# Nanobody variants against a ferric-chelate reductase 1-like protein

The target is a putative ferric-chelate reductase 1-like protein from Prostigmata: MHFRFAIAAVLYYYLTSCYVRCFPSGAPHESCETLSPERGHKAPSQPVQYAPFSVVATARNFEPGERIGVEIFQRDSRENFKGFMVQALDAYLHQPIGQFVPTHGMKLLRECAAVSHSDSRPKKAVNLVWQAPPDHSGEVIFRATIVQSKELYYANILAHNAQEYYFST

The starting binder is a nanobody (VHH), numbered sequentially along its chain: QVKLQESGGGLVQPGESLTLSCAVSVRDLIIVIMGWYRQAPGKQREMVASIIGRSFTNYLDSVKGRFTVSRDNTKNTVKLQMNSLKPEDTAIYYCNAVTLEGDKFVAYWGQGTQVTVSS

The two are predicted to dock like this:
């Protein structure tokens, strides 16, 4: 009698399909909080003060729907990076905010307000555009994880805010 | 340790074009912002154009659409293409380079180059 087997197969398919639809990025909310390559790299991240890379954002303050540029670049011209992930956080609540603008060769993690590389070719610099939520003003910070190899990476590099230079001069 | 060398200023007629260039010599420092400021007699110095990193540009409103700032990706050279020049663009133009030293922005300035647009 195959009726019970057919019902079980339909329920299994139904449950697994719901899981995929409920988590379209393949990552639950918990993964956003631990959004780090450490799970794939068997070693701890390096101290950020030694990172041969810097991250600069064009502003910290945003108006509704405003775009902010974020650039990762080498501090030492001999040091390339192969991978990155950048997350936008509300400066006070430290929760994901806004979305990165789609750019070819990159993967958006929309639930996390984050963007990562889609290829491992060596990079000297990366330019990103973030878009503020359409419904309020606020302040945003950016944090990056930058990867040189499986065992060599720098988690939680904070972006420097170029807007402070323009206002203080 | 940081040297800025400007070129390209001069005297032109209204509607003409000039290209300013600035070569920045630096050792062991990364330049994160490059740009151009200007100061006319009796006025405060004002930002004309800047580029953050390699692609994020800002312009003074009165020069948008006429001036273009660019940076050579492999060199620390910044250029200002100035089209449709007007007498009110007459000023000393200063090259600016900003490093990130530790967690602080540090600015370096050229000596300036005169741009005069005849009235």
């Amino acid at each position: 009698m195959h009726f019970r087997f057919a019902i079980a197969a339909v329920l299994y398919y139904y449950l697994t399909s719901c899981y995929v639809r409920c988590f379209p990025s393949g990552a639950p909310h918990e993964s956003c909080e631990t959004l780090s390559p450490e799970r794939g790299h068997k070693a701890p991240s390096q101290p950020v003060q030694y990172a041969p890379f810097s991250v600069v954002a064009t502003a910290r303050n945003f108006e509704p729907g405003e775009r902010i540029g974020v650039e990762i670049f080498q501090r030492d011209s001999r040091e390339n990076f192969k991978g990155f992930m950048v997350q936008a956080l509300d400066a006070y609540l430290h929760q994901p905010i806004g979305q990165f603008v789609p750019t070819h060769g990159m993967k958006l993690l929309r639930e996390c307000a984050a963007v990562s590389h889609s290829d491992s070719r060596p990079k000297k610099a990366v330019n990103l555009v973030w878009q503020a939520p359409p419904d309020h003003s606020g302040e945003v910070i950016f944090r990056a994880t930058i990867v040189q190899s499986k065992e060599l990476y720098y988690a939680n590099i904070l972006a420097h805010n170029a807007q402070e230079y323009y206002f203080s001069t | 340790q940081v040297k800025l060398q400007e070129s390209g200023g001069g005297l032109v007629q209204p509607g003409e074009s000039l290209t300013l260039s600035c070569a920045v010599s630096v050792r062991d420092l990364i330049i994160v912002i490059m740009g151009w400021y200007r100061q006319a007699p009796g006025k405060q110095r004002e930002m004309v154009a800047s580029i953050i990193g390699r692609s994020f540009t800002n312009y003074l409103d009165s020069v948008k659409g006429r001036f273009t700032v660019s940076r050579d990706n492999t060199k620390n050279t910044v250029k200002l293409q100035m089209n449709s020049l007007k007498p009110e663009d007459t000023a000393i133009y200063y090259c600016n380079a900003v490093t990130l030293e530790g967690d602080k922005f540090v600015a370096y300035w050229g000596q300036g180059t005169q741009v005069t647009v005849s009235s």

All structures here are computer models, and their effects on binding are predicted rather than measured.

## CDR2 and its neighbouring loops

Problem: Does swapping the binder's CDR2 residue Asn58 to Arg reduce its predicted affinity?

Solution: No, it raises it, and this variant becomes the baseline, the design to beat. Asn58 only grazes the target's helix residue Tyr166, whereas Arg rests against it. The longer side chain probably covers more of the aromatic ring.

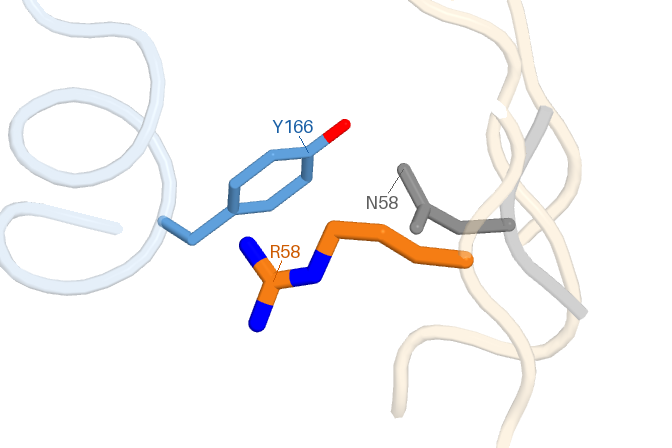
Binder Asn58 to Arg beside target Tyr166, with the old side chain gray, the new one orange and the target's residues blue. In every panel, a dashed line is a polar contact in that particular model; the text goes by what most predictions agree on, which may be fewer bonds.

Problem: With Gly53 to Glu in CDR2 and Phe105 to Gln in CDR3, is the binder expected to bind more tightly?

Solution: No, predicted binding is far weaker, and the baseline stays. The variant cannot be placed reliably on the target. Glu may bring a negative charge near the target's Glu71, while Gln replaces a ring that lay against target His160, Asn161, Ala162 and Tyr165. Either swap could be responsible.

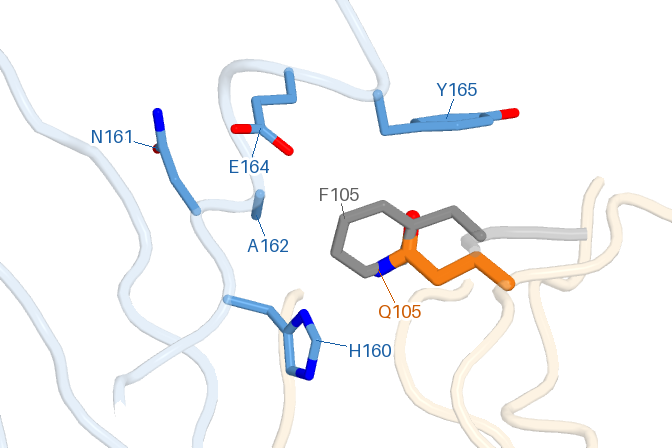
Phe105 to Gln near target His160 and Tyr165, with the variant laid onto the earlier design's pose.

Problem: Does the variant with Ile30 to Lys in CDR1 outperform the baseline in predicted binding?

Solution: No, they perform alike, so Ile stays. Ile30 touches the target's Phe73, Gln74 and Arg75. Lys keeps Phe73 and forms a salt bridge with target Glu71, but binder Arg54 loses its backbone hydrogen bond to that same glutamate. Despite some added packing elsewhere, gains and losses seem to cancel.

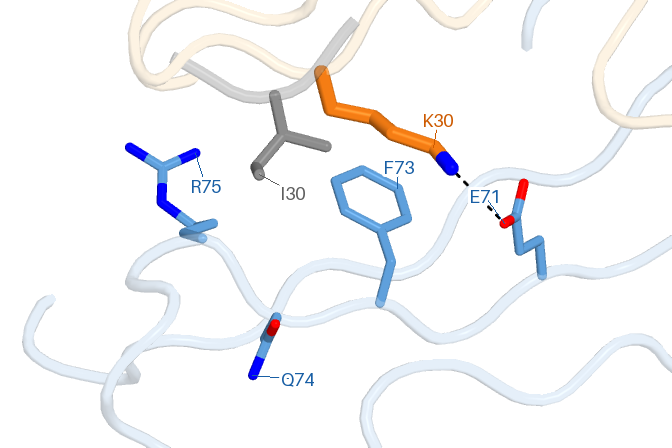
Ile30 to Lys near target Glu71, Phe73, Gln74 and Arg75.

Problem: After Ile52 to Ala in CDR2 and Asp103 to Ser in CDR3, does predicted binding go down?

Solution: Yes, steeply, and neither swap is kept. In the baseline, Ile52 sits against the target's Thr58 and Ala162, and Asp103 against its His160. With both shortened, the model finds no dependable binding position. Lost packing is a plausible cause, though the two effects cannot be separated.

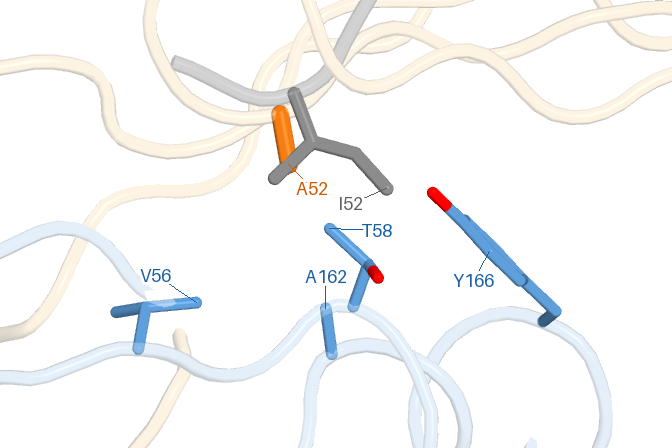
Ile52 to Ala near target Val56, Thr58, Ala162 and Tyr166.

Problem: Is Gly53 to His in CDR2 expected to give a better, worse or equivalent binder?

Solution: A worse binder, so Gly remains. Gly53 hardly reaches the target's strand residues Glu71 and Phe73. His lies against both and hydrogen-bonds to Glu71. Binder Val32 also gains target Val56, but binder Asp103 leaves target His160. The rigid, polar ring may fit awkwardly despite its added contacts.

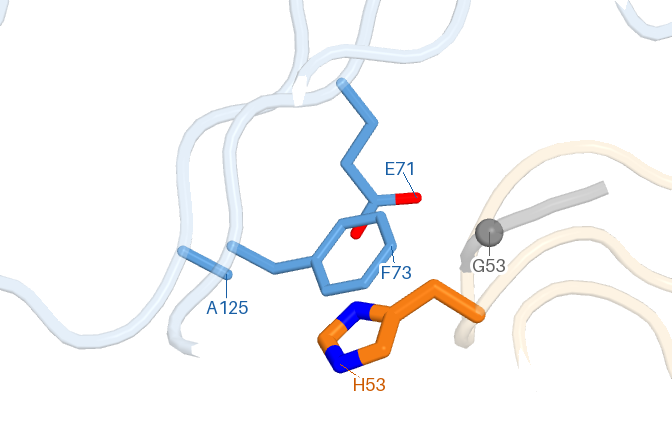
Gly53 to His beside target Glu71 and Phe73.

Problem: Is the variant combining Ile30 to Lys in CDR1 with Ala107 to Gly in CDR3 predicted to bind more strongly?

Solution: Yes, it appears to, and both swaps enter the baseline. Lys30 again bridges to target Glu71 as binder Arg54's backbone bond disappears. Gly107 only brushes target Tyr165, which Ala pressed against. Elsewhere, binder Ile33 gains target Tyr166, and binder Phe56 gains target Arg67 and Ile68. Since Lys30 alone was neutral, Gly107 appears to make the difference, at least alongside it, perhaps by letting CDR3 settle more comfortably.

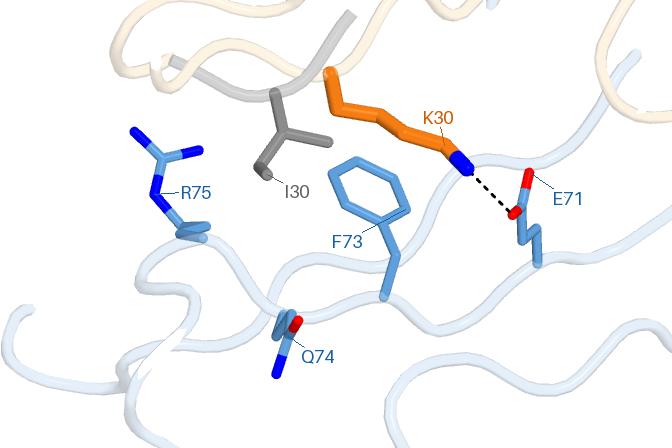
Ile30 to Lys, one of the paired swaps, near target Glu71 and Phe73.

Problem: Do Phe56 to Tyr in CDR2 and Gly102 to His in CDR3 together reduce predicted affinity?

Solution: Yes, greatly, and both are discarded. Binder Phe56 spreads over the target's Thr58, Arg67, Ile68, Gly69 and Val129, but Tyr retains only Thr58 and Gly69. Gly102 skims target Arg75 and His160, whereas His finds no lasting partner. The binder shifts, and its Arg54 leaves target Asn127. Either the added hydroxyl or the loss of glycine's flexibility could be the cause.

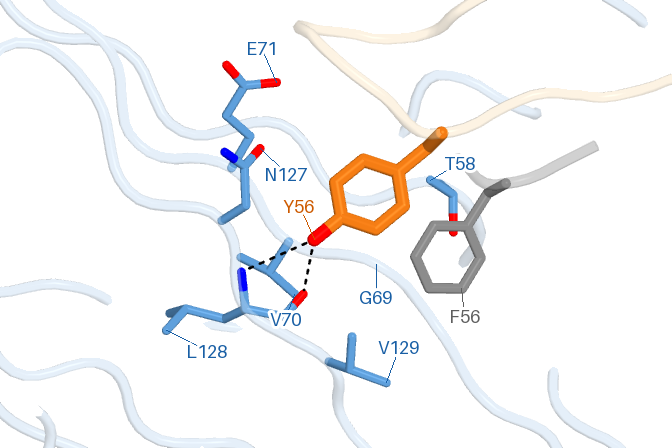
Phe56 to Tyr near target Thr58, Gly69 and Val129.

## Around the target's helix and His160

Problem: Is the variant with Val98 to Ile in CDR3 modelled as binding more tightly than the baseline?

Solution: No, predicted binding is much weaker, so Val stays. Val98 nestles against the target's Tyr165, while Ile meets Tyr166 instead. Binder Trp109 picks up target Phe167, but binder Ser50 loses its hydrogen bond and packing with Tyr166, and binder Arg54 loses target Asn127. One extra carbon seems enough to upset a close fit around the helix.

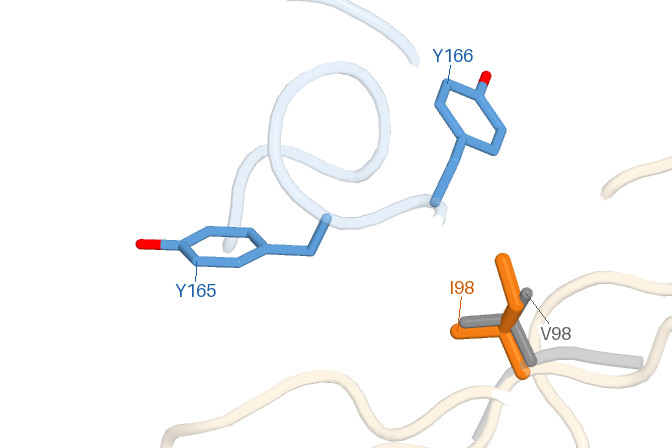
Val98 to Ile beside target Tyr165 and Tyr166.

Problem: Does the variant with Ser50 to Thr in CDR2 outperform the baseline in predicted binding?

Solution: No, it underperforms, and Ser is retained. Both residues touch and hydrogen-bond to the target's Tyr166. However, binder Ile33 loses contact with that ring, and binder Asn96 loses its hydrogen bond to target Tyr165. The added methyl group may nudge the tyrosines away from their other partners.

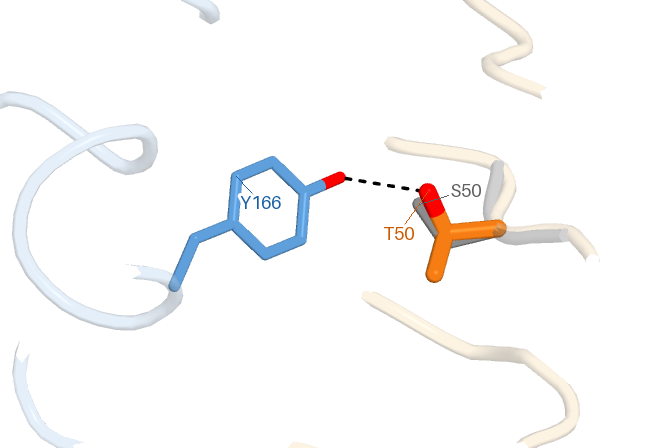
Ser50 to Thr beside target Tyr166.

Problem: After Phe105 to Pro in CDR3, does predicted binding fall?

Solution: Yes, sharply, and the baseline stands. Phe105 lies against the target's Val56, His160, Asn161, Ala162 and Tyr165. With Pro, no trustworthy complex emerges. Proline removes the broad aromatic surface and constrains the backbone, and both effects probably matter.

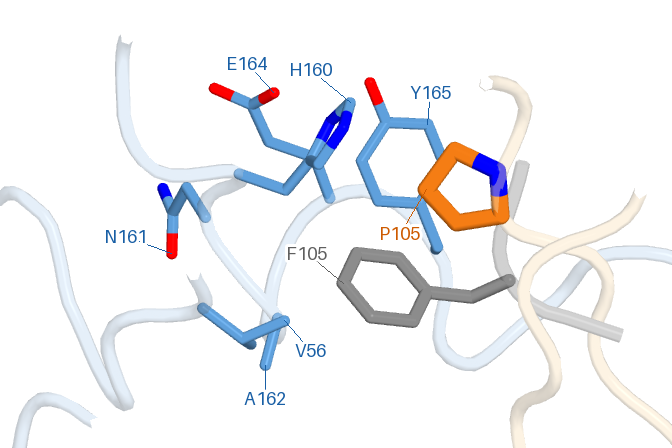
Phe105 to Pro near target Val56, His160, Asn161, Ala162 and Tyr165.

Problem: Should Asp103 to Leu in CDR3 give a better, worse or equivalent binder?

Solution: A worse one, by prediction, so Asp stays. Leu touches the target's His160 just as Asp does, but binder Ile33 loses target Tyr166 and binder Phe56 loses target Arg67. A carboxylate may suit the histidine and surrounding water better, although the local contacts do not explain the drop.

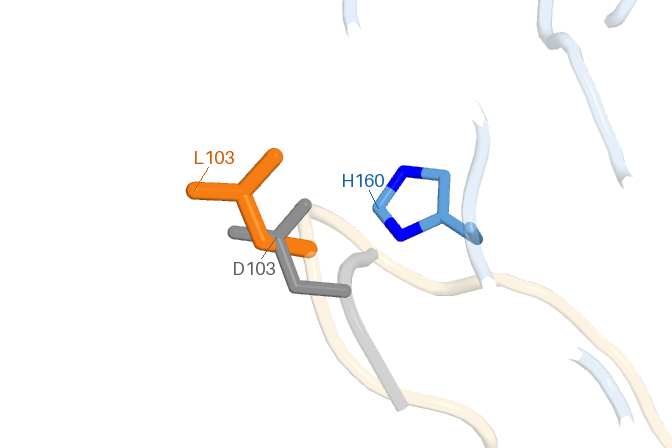
Asp103 to Leu beside target His160.

Problem: Is the variant with Leu100 to Ile in CDR3 predicted to bind more strongly?

Solution: No, it appears to bind more weakly and is set aside. Leu100 leans on the target's His160, but Ile holds no consistent contact, and the binder moves. Its Ile52 gains target Val56, while its Lys30, Ile33 and Arg54 lose target Glu71, Tyr165 and Asn127, respectively. Branching closer to the backbone may alter the loop's shape.

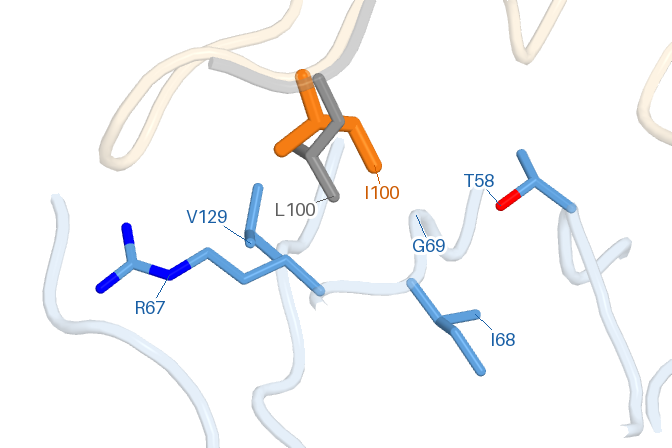
Leu100 to Ile, with the old binder laid onto the new pose and target Thr58, Arg67, Ile68, Gly69 and Val129 drawn.

Problem: Does Gly107 to Asp in CDR3 reduce predicted affinity?

Solution: Yes, severely, so Gly is kept. Gly107 sits just within reach of the target's Tyr165, and with Asp the model cannot settle on a binding position. Together with the earlier Ala comparison, this suggests little room for a side chain, especially a charged one.

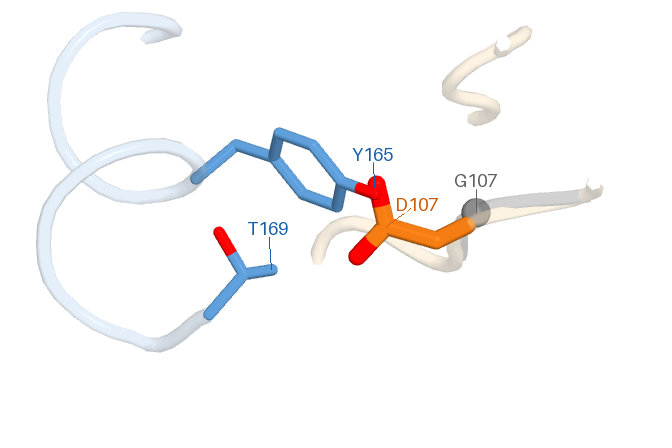
Gly107 to Asp near target Tyr165 and Thr169, with the variant laid onto the earlier design's pose.

## Between the target's strands and helix

Problem: Is the variant with Gly53 to Leu in CDR2 expected to bind more tightly than the baseline?

Solution: Yes, far more tightly, and it becomes the baseline. Gly53 merely grazes the target's Glu71, whereas Leu fits against its Val56, Thr58, Val70 and Glu71. Leu probably fills a largely nonpolar hollow on the strands. Because His fared poorly here, shape and hydrophobicity seem to matter as well as size.

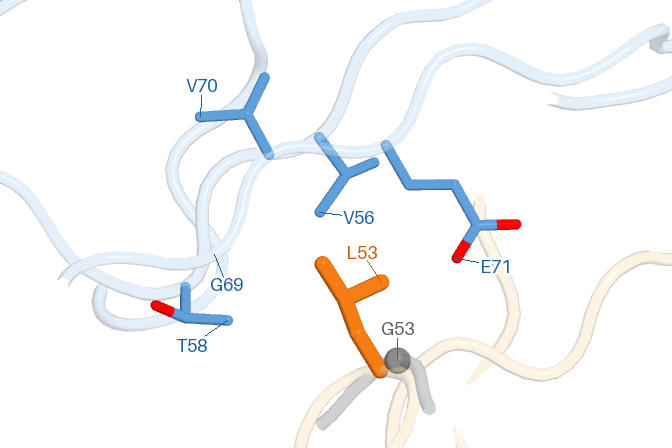
Gly53 to Leu among target Val56, Thr58, Val70 and Glu71.

Problem: Does the variant with Leu53 to Ala outperform this baseline in predicted binding?

Solution: No, it underperforms by a wide margin, so Leu stays. Ala gives up Leu's packing and only skims the target's Glu71 and Asn127, while binder Arg54 loses Asn127. A methyl group is apparently too short to fill the hollow.

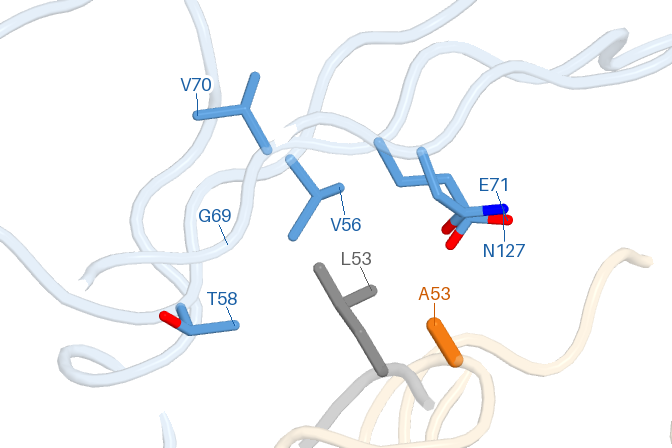
Leu53 to Ala near target Val56, Thr58, Val70, Glu71 and Asn127.

Problem: After Arg58 to Ile in the binder's CDR2, does predicted binding go down?

Solution: No, it stays about level, and Arg is carried forward. Both side chains rest on the target's Tyr166, which the original Asn scarcely reached. Covering the ring therefore seems more important than carrying a positive charge.

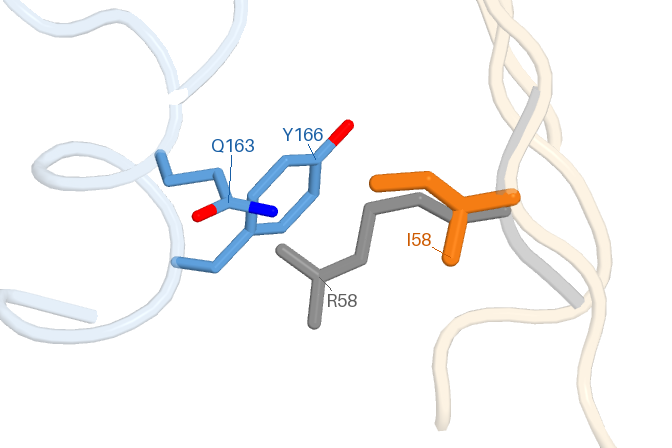
Arg58 to Ile near target Gln163 and Tyr166.

Problem: Are Asp28 to Glu in CDR1 and Phe105 to Tyr in CDR3 together expected to give a better, worse or equivalent binder?

Solution: A worse binder, and neither is adopted. Asp28 has no stable partner, and Glu only brushes the target's Ser77. Tyr105 keeps Phe's contacts with target His160, Asn161, Ala162 and Tyr165, adds Glu164, and hydrogen-bonds to the Asn161 backbone. Binder Ile52 also gains target Ala162. These added contacts do not explain the decline, and neither swap can be singled out.

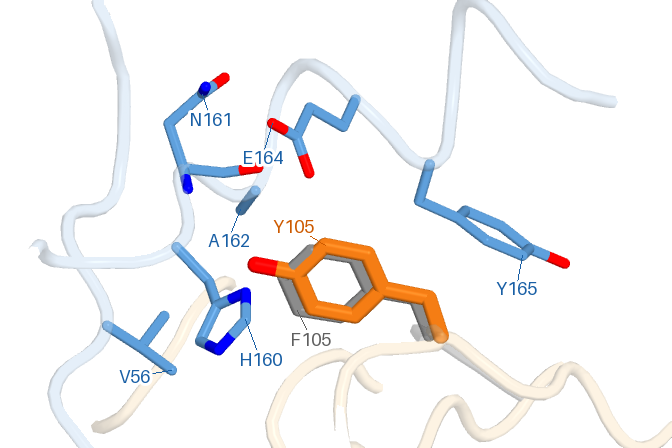
Phe105 to Tyr near target His160, Asn161, Ala162, Glu164 and Tyr165.

## The whole interface

The best design carries Ile30 to Lys, Gly53 to Leu, Asn58 to Arg and Ala107 to Gly. It is predicted to bind far better than the starting nanobody, with a confidently modelled interface.

Its sequence is: QVKLQESGGGLVQPGESLTLSCAVSVRDLKIVIMGWYRQAPGKQREMVASIILRSFTRYLDSVKGRFTVSRDNTKNTVKLQMNSLKPEDTAIYYCNAVTLEGDKFVGYWGQGTQVTVSS

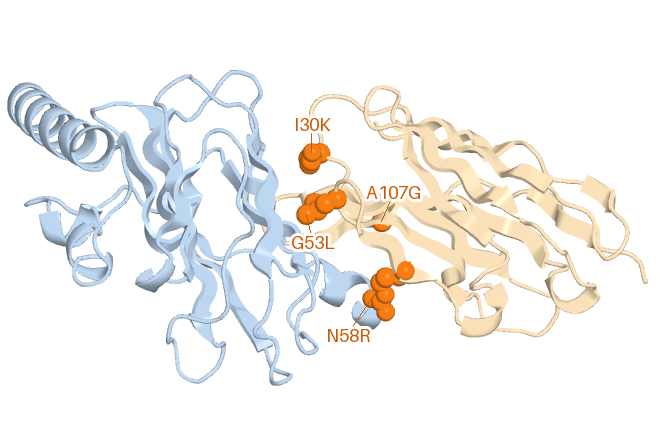
The final complex, with the target pale blue, the binder pale orange and the side chains that differ from the start as orange spheres.

On the target's strands, the predictions favor a sizeable aliphatic side chain at binder position 53, where Leu does better than Gly, Ala or His. Binder Ile52 and Phe56 extend this nonpolar patch, though both were changed only in paired swaps. Binder Lys30 pairs with target Glu71 but brings no predicted gain alone.

Around the target's Tyr165 and Tyr166, the predictions favor an exact fit from the binder: a small hydroxyl at Ser50, compact Val98, no side chain at 107, and Arg or Ile covering Tyr166 from position 58. Binder Ile33 and Asn96 add packing and a hydrogen bond. Near target His160, the models prefer the binder's aromatic Phe105, with Leu100 and Asp103 alongside.

The predictions argue against extra bulk at binder positions 50, 98 and 107, Pro at 105, Ile at 100 and Leu at 103. A new hydrogen bond or salt bridge is not enough to expect tighter binding, especially when neighbouring contacts are lost.